# A nanobody against phenylalanyl-tRNA synthetase subunit alpha

A tryptophan on a strand of the target is the landmark of this site. Its neighbours include a loop tyrosine, a phenylalanine and several acidic side chains, so a binder meets aromatic rings and negative charge close together. The target is phenylalanyl-tRNA synthetase subunit alpha from Flavobacteriaceae, possibly a single domain of it, and the binder is a 122-residue nanobody.

Target sequence: MRKDIDIPEVTDVHIAIVREWNTEYEWFDWYAYVINERKLPIEMVMVVSKGSDGQRKTATMRHAFPVVGPRDSQKVELIQAEVLEFDNQFDLSFFCEGKLYDKSFRFPKGSVTEKTIGKLPLLEAKGAMAQ

Starting nanobody: QVQLQESGGGLVQAGGSLRLSCAASGSLFSFSKDGWYRQAPGKEREFVATISRAGSTDYADSVKGRFTISRDNAKNTVYLQMNSLKPEDTAVYYCAVASFDYRLNRYTKSYWGQGTQVTVSS

Predicted structure:
Amino acid sequence: MRKDIDIPEVTDVHIAIVREWNTEYEWFDWYAYVINERKLPIEMVMVVSKGSDGQRKTATMRHAFPVVGPRDSQKVELIQAEVLEFDNQFDLSFFCEGKLYDKSFRFPKGSVTEKTIGKLPLLEAKGAMAQ
Amino acid sequence: QVQLQESGGGLVQAGGSLRLSCAASGSLFSFSKDGWYRQAPGKEREFVATISRAGSTDYADSVKGRFTISRDNAKNTVYLQMNSLKPEDTAVYYCAVASFDYRLNRYTKSYWGQGTQVTVSS
């Protein structure tokens, strides 16, 4: 018989989609970020992203980062504008203080636009935080 | 190889309109994102507008509500409709395109046009 066990809540770690200047191409692009507001590093960070519009699916993308430092952020991937018209899910896992954390973060289709973004922690660029 | 040619520039009075065209030789179909830029004498080149293959647009704050970027895939052409022109819009306007590589998750190629002069007089 499997018991329900308290699973640590993910607090002070966020996924955001950020409108950021692309210096190489001199235009704005959208990027997924992990934002670590914790005072400790998060380790063995894994981000798995996927999108769906009810008929089509994006390829599942997997990103690994050994460490995201305390009060720091990590750029994860470029999100093409077309992908923002999908429902996007980012599955985050990491270790902090020897505990494993995981959480799914969602961006509903159409929810990330230049008109809907705002100020983010730890970043100067504007974006949307996942819910 | 892709070559881009801008056209539609010229002299116009303040408050007027112009439509710039950027025609691609070769297949524009392979490009994920197209952009317009401008450079006034003695200033850095600045971003004006972009449009993705799927039609998503983005604009510099200085041109929002006045400029509209669009594309016609059948003609391999991107347009910039410029309304309510001001003397500060005077610049050489350039178009550019880039391809996206899904495996690398980045843009991998870009091509630039030669530019077309827009002069807005008061």

Residues are numbered sequentially along each chain, not by an antibody scheme. At the outset, the target's tryptophan, W27, lies against the binder's K33 in CDR1, F47 in the framework, T50 in CDR2, and A98 and Y107 in CDR3. Each step edits the working design, meaning the best design so far. All structures and effects described here are computational predictions, not measurements.

## Step 1: S110R

Predicted affinity for the target after S110R is improved. In CDR3, serine only grazes the target's Y25, whereas arginine lies against both Y25 and W27 and hydrogen-bonds to the Y25 backbone. Its long chain and flat, charged tip plausibly suit a place that offers rings beside a backbone acceptor. Nearby, the binder's Y107 gives up its backbone hydrogen bond to target Y25 and gains a bond to target D29. The edit is carried forward.

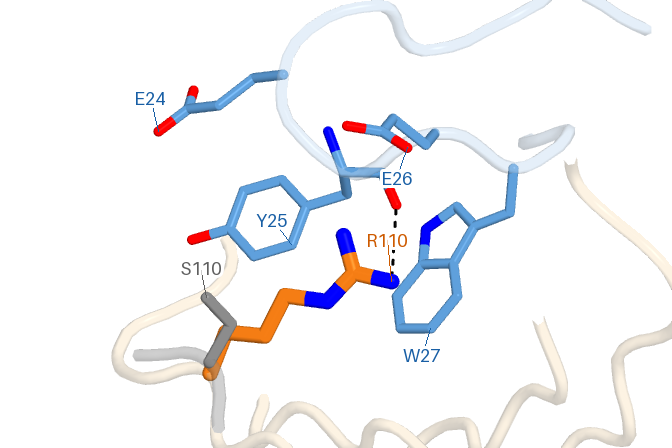
S110R beside target E24, Y25, E26 and W27, with the old side chain in gray, the new one in orange and target residues in blue. Here and below, any dashes link polar atoms that lie close in one sampled model; only those that persist from model to model count as bonds in the text.

## Step 2: A96V

A96V seems not to matter for predicted binding. Alanine at the base of CDR3 has no lasting contact with the target, and valine only just reaches the target's W27. The added carbon probably buries too little surface to count. The working design keeps A96.

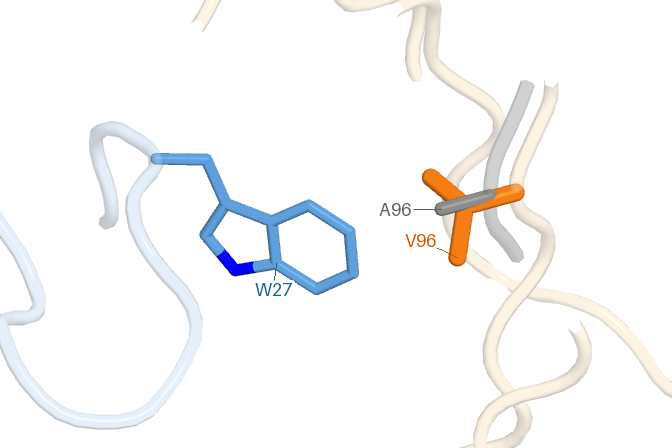
A96V with target W27.

## Step 3: A98I

For the A98I variant, the computed affinity declines. This CDR3 alanine already rests against the target's Y25 and W27, and isoleucine meets the same rings. The contacts show no loss that explains the result, although a branched side chain may crowd a space that a methyl group fills adequately. The edit is dropped.

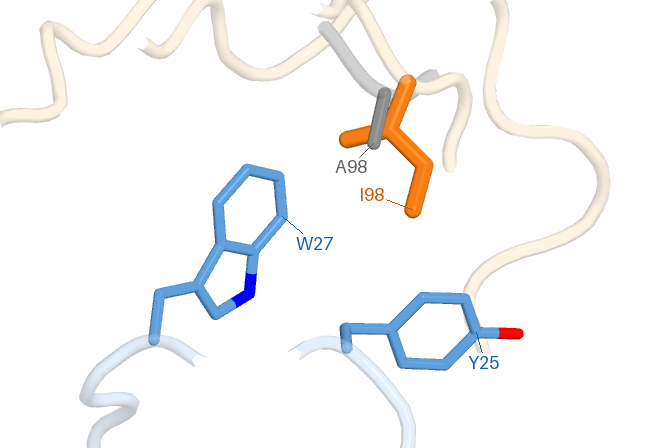
A98I with target Y25 and W27.

## Step 4: F29S+Y107W

The F29S+Y107W form of the binder is predicted to grip the target more tightly. Position 29 in CDR1 makes no persistent contact with either side chain. In CDR3, tryptophan retains the tyrosine's packing against target Y25 and W27 and its hydrogen bond to D29. It also reaches target Q80 in place of L78 and bonds to Y25 through its own backbone. Elsewhere, the binder's S52 gains a hydrogen bond to target E82.

The broad indole offers a plausible explanation, but this step cannot separate the two edits. Both enter the working design.

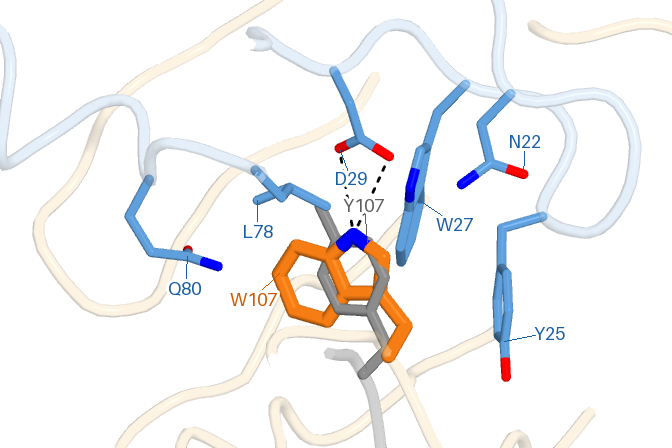
Y107W among target N22, Y25, W27, D29, L78 and Q80.

## Step 5: A98I

What A98I does to modelled binding, now with W107 in the binder, is weaken it greatly. Isoleucine again touches the same target rings as alanine, Y25 and W27, and the binder's W107 and T108 even gain contacts. A longer contact list evidently need not mean a better fit, and crowding remains a reasonable guess in both backgrounds. A98 stays.

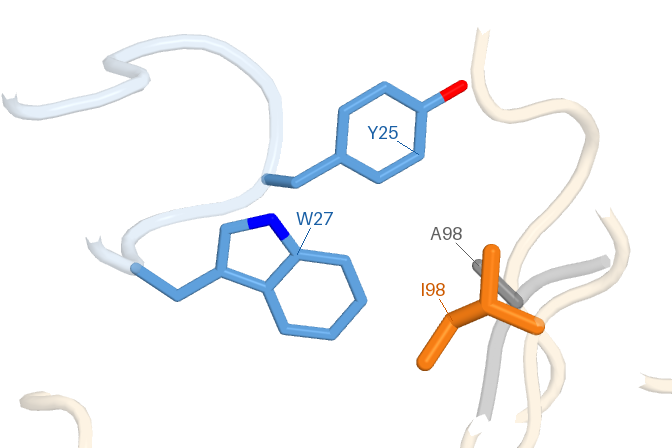
A98I beside target Y25 and W27.

## Step 6: R53G

As for R53G, the binder is expected to bind about as well as before. At this stage the CDR2 arginine merely brushes the target's E82, and so does glycine, so there appears to be little interaction to lose. The working design retains R53.

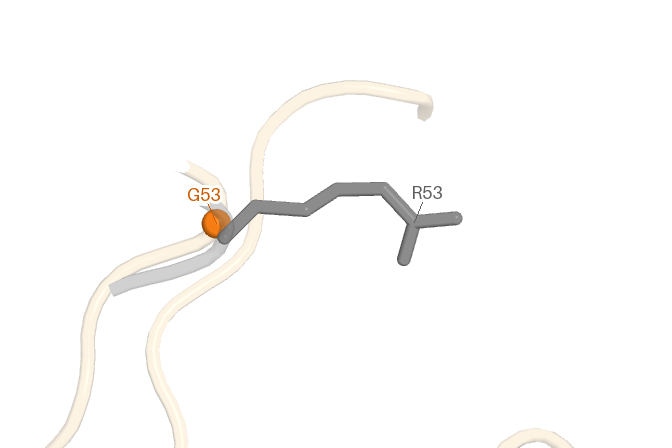
R53G, with no target residue near enough to be drawn.

## Step 7: Y102F

Computed affinity after Y102F is essentially unchanged. The CDR3 tyrosine makes only glancing contact with the target's M61 and Q80, and phenylalanine has no steady partner. The hydroxyl seems to contribute little here, and the edit is not adopted.

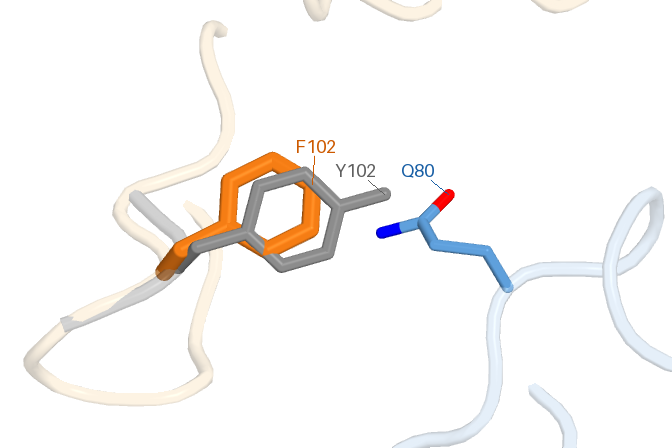
Y102F with target Q80.

## Step 8: S52N

S52N appears to make no real difference to predicted binding. Serine and asparagine at this CDR2 position both hydrogen-bond to the target's E82, so one small polar group stands in for another. Contacts gained elsewhere come with the loss of the bond from the binder's K33 to the backbone of target F28. S52 remains.

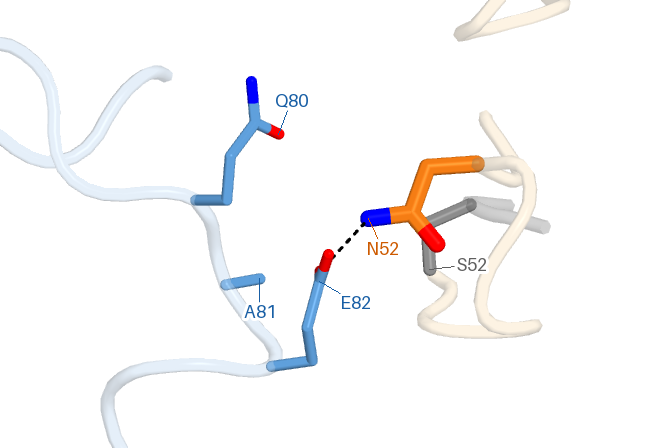
S52N near target Q80, A81 and E82.

## Step 9: W107L

For the W107L variant, the predicted affinity falls sharply. Leucine preserves the packing against target Y25 and W27 and the backbone bond to Y25, but it no longer reaches Q80 and has no side-chain donor for D29. The binder's N105 also loses its packing against target E77 and L78, and S52 its bond to target E82.

Hydrophobicity alone seems insufficient at position 107, where tyrosine and tryptophan each supply both a ring and a hydrogen-bond donor. W107 is kept.

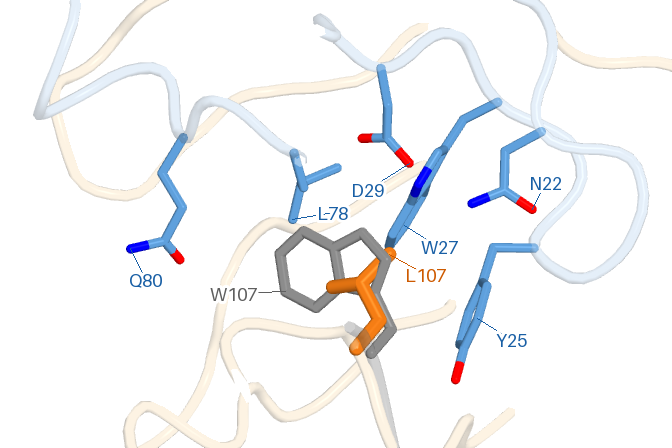
W107L among target N22, Y25, W27, D29, L78 and Q80.

## Step 10: N105Y

The N105Y form is modelled as holding the target less tightly. The CDR3 asparagine nestles against the target's E77 and L78 and hydrogen-bonds to the L78 backbone. Tyrosine keeps that bond but lies against target M61 instead, which apparently does not repay the lost packing. The edit is set aside.

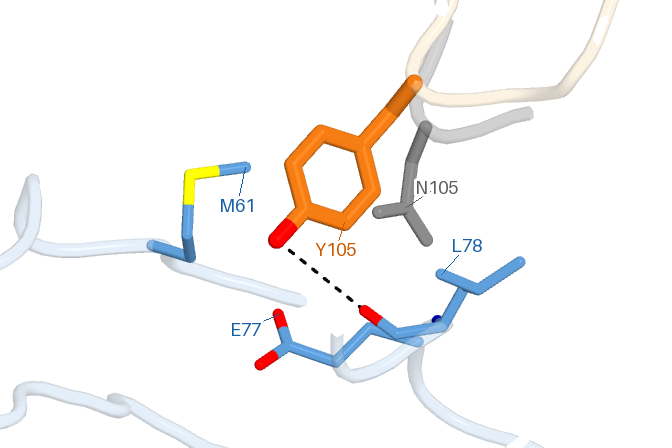
N105Y with target M61, E77 and L78.

## Step 11: T108V

What T108V does to computed binding is leave it much as it is. Threonine and valine are similar in shape, and either one at this CDR3 position only skims the target's Y25. A salt bridge appears between the binder's R110 and target E26 without evident benefit. The working design is unaltered.

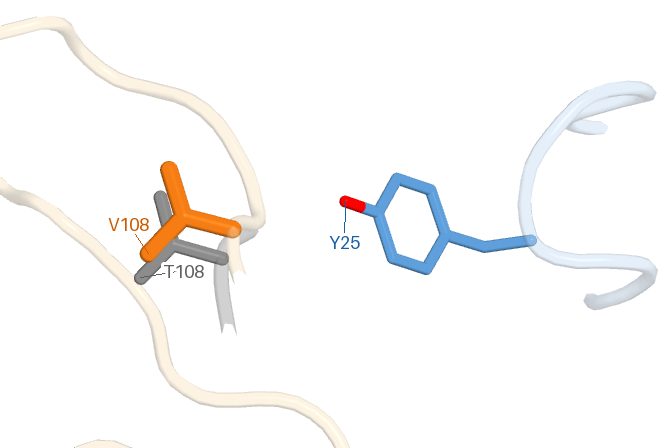
T108V with target Y25.

## Step 12: D58L+R110P

As for D58L+R110P, the binder ends up binding far worse in the prediction. In CDR2, leucine replaces the aspartate's salt bridge to target R19 with packing against R19, F28 and E114, and removes a negative charge from the vicinity of E114. In CDR3, proline still touches target Y25 but loses the hydrogen bonds that arginine makes here to the E24 and Y25 backbone.

Each edit removes a polar link, and proline may also distort the binder's backbone, so the cost cannot be assigned to either alone. Neither is kept.

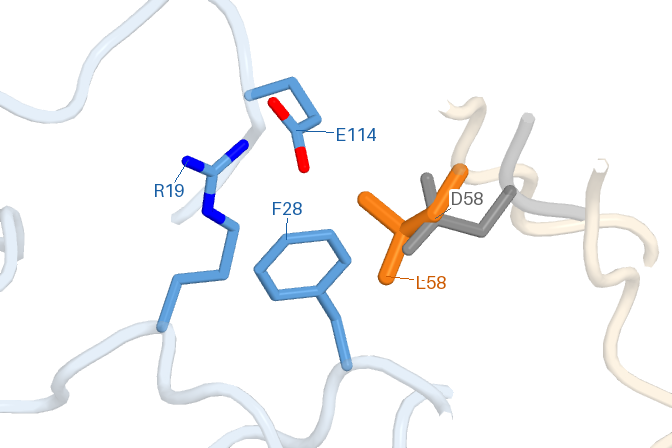
D58L with target R19, F28 and E114.

## Step 13: S32P

Modelled affinity for the target after S32P is improved. Serine in CDR1 has no stable contact, whereas the proline ring settles against the target's Q80. The binder's R53 now forms a salt bridge with target E82, which loses its bond from the binder's S52. Binder residues D58 and W107 gain packing against target F28 and L78, respectively.

Proline may act both by adding surface and by steadying the loop. The edit joins the working design.

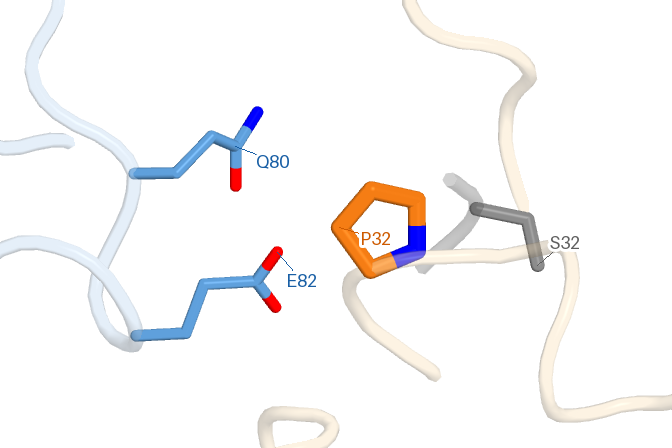
S32P near target Q80 and E82.

## Step 14: K33E+S56F

K33E+S56F seems to hurt predicted binding. Glutamate in CDR1 still lies against the target's W27, but it loses the lysine's salt bridge to D29 and hydrogen bond to the F28 backbone. In CDR2, where serine hardly reaches target A81, phenylalanine spreads across W30, A81, L84, E85 and T113. The binder's P32, D58 and N105 all lose packing.

Reversing a charge beside an aspartate is the likelier culprit, though the new ring could also shift the binder, and neither edit is tested alone. Both are discarded.

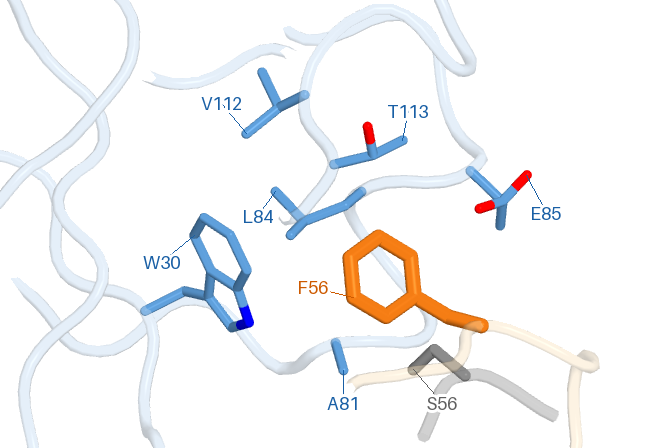
S56F among target W30, A81, L84, E85, V112 and T113.

## Step 15: T108V

For the T108V variant, now in the P32 background, the expected affinity holds steady. The backbone of the binder's T108 here hydrogen-bonds to the target's Y25, and with valine only a light touch remains. That bond appears to be worth little. Threonine stays in place.

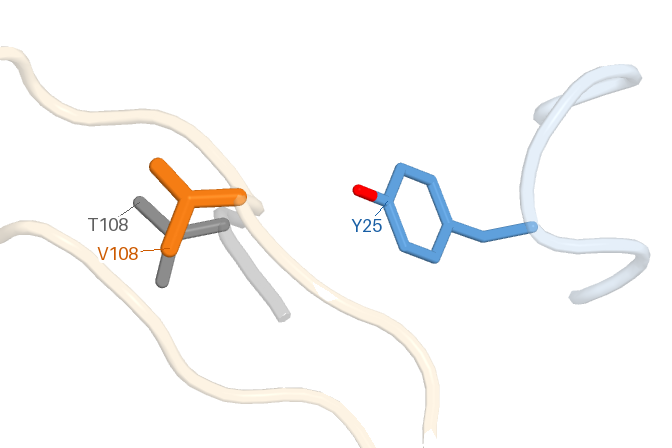
T108V beside target Y25.

## Step 16: S52R

The S52R form is predicted to grip the target less tightly. Serine now just brushes the target's A81. Arginine presses against it but gains no salt bridge with neighbouring E82, while the binder's N105 loses packing against target L78 and T108 loses its bond to target Y25. Since asparagine is tolerated in step 8, the much longer side chain may be unsettling the fit. The edit is rejected.

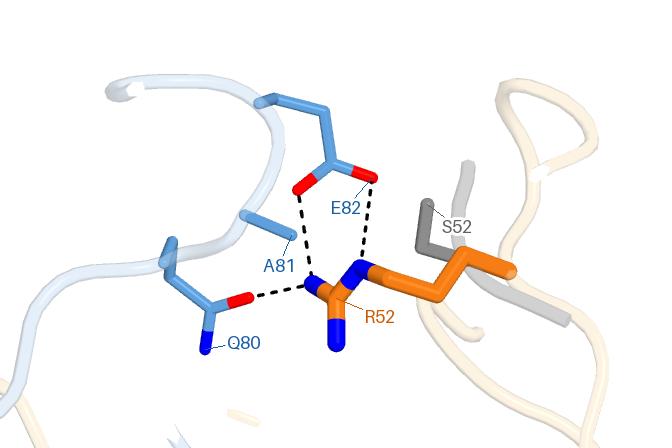
S52R near target Q80, A81 and E82.

## Step 17: R110L

What R110L does to predicted binding is weaken it. Leucine covers the target's Y25 and W27 as arginine does, but the hydrogen bond to the Y25 backbone disappears. The binder's A98 and T108 also lose interactions with that tyrosine. Together with step 1, this suggests that position 110 benefits from both reach and a polar tip. R110 is retained.

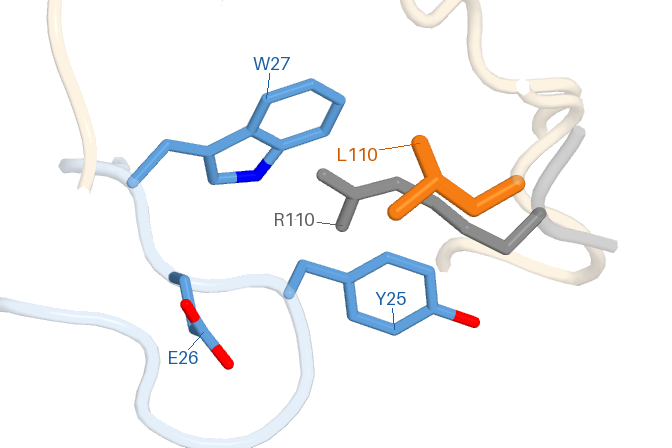
R110L with target Y25, E26 and W27.

## Step 18: D58E

As for D58E, computed binding ends up about where it was. The longer acid preserves the salt bridge to the target's R19, although it gives up packing against F28 and approaches the like charge of E114. Either acid seems able to serve, and D58 stays.

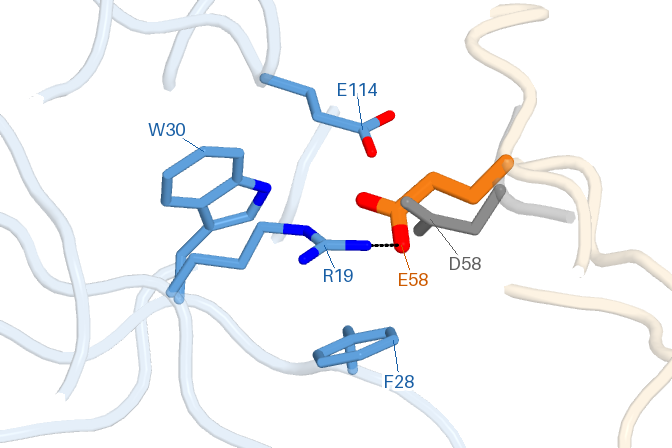
D58E with target R19, F28, W30 and E114.

## The final design: F29S+S32P+Y107W+S110R

The best design overall is the one reached in step 13. It is predicted to bind far better than the starting nanobody, and its interface is modelled with confidence.

Final nanobody: QVQLQESGGGLVQAGGSLRLSCAASGSLSSFPKDGWYRQAPGKEREFVATISRAGSTDYADSVKGRFTISRDNAKNTVYLQMNSLKPEDTAVYYCAVASFDYRLNRWTKRYWGQGTQVTVSS

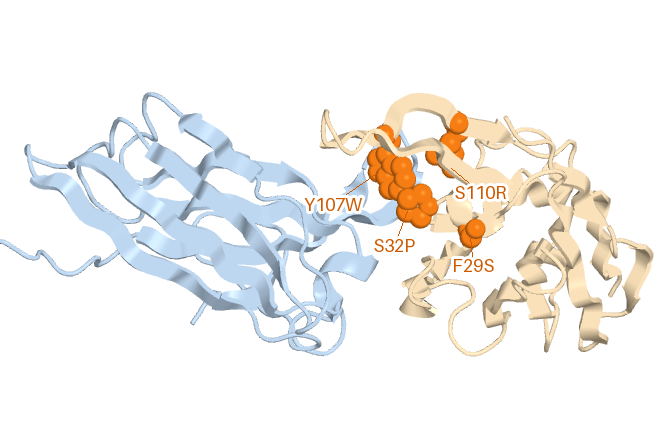
The final complex, with the target in pale blue, the binder in pale orange and the side chains changed by F29S+S32P+Y107W+S110R as orange spheres.

## What this target wants from a binder

The predictions favor a CDR3 fitted closely around the target's Y25 and W27. That means a small residue at binder position 98, a large aromatic at 107 that can also donate a hydrogen bond to target D29, and arginine at 110 to cover the rings while bonding to the backbone. Alongside, the binder's N105 and F100 meet target L78, and its P32 and F100 meet target Q80.

Complementary charges surround this core: binder K33 with target D29, binder R45 with target E26, binder R53 with target E82, and either acid at binder position 58 with target R19. Their individual contributions are not established. Conservative edits at binder positions 52, 96, 102 and 108 change little.

The predictions disfavor isoleucine at 98, tyrosine at 105, arginine at 52, and leucine at 107 or 110. They also disfavor D58L+R110P and K33E+S56F, judged only as pairs. On this surface they favor side chains that match the available space and combine packing with hydrogen bonding over those that simply add bulk.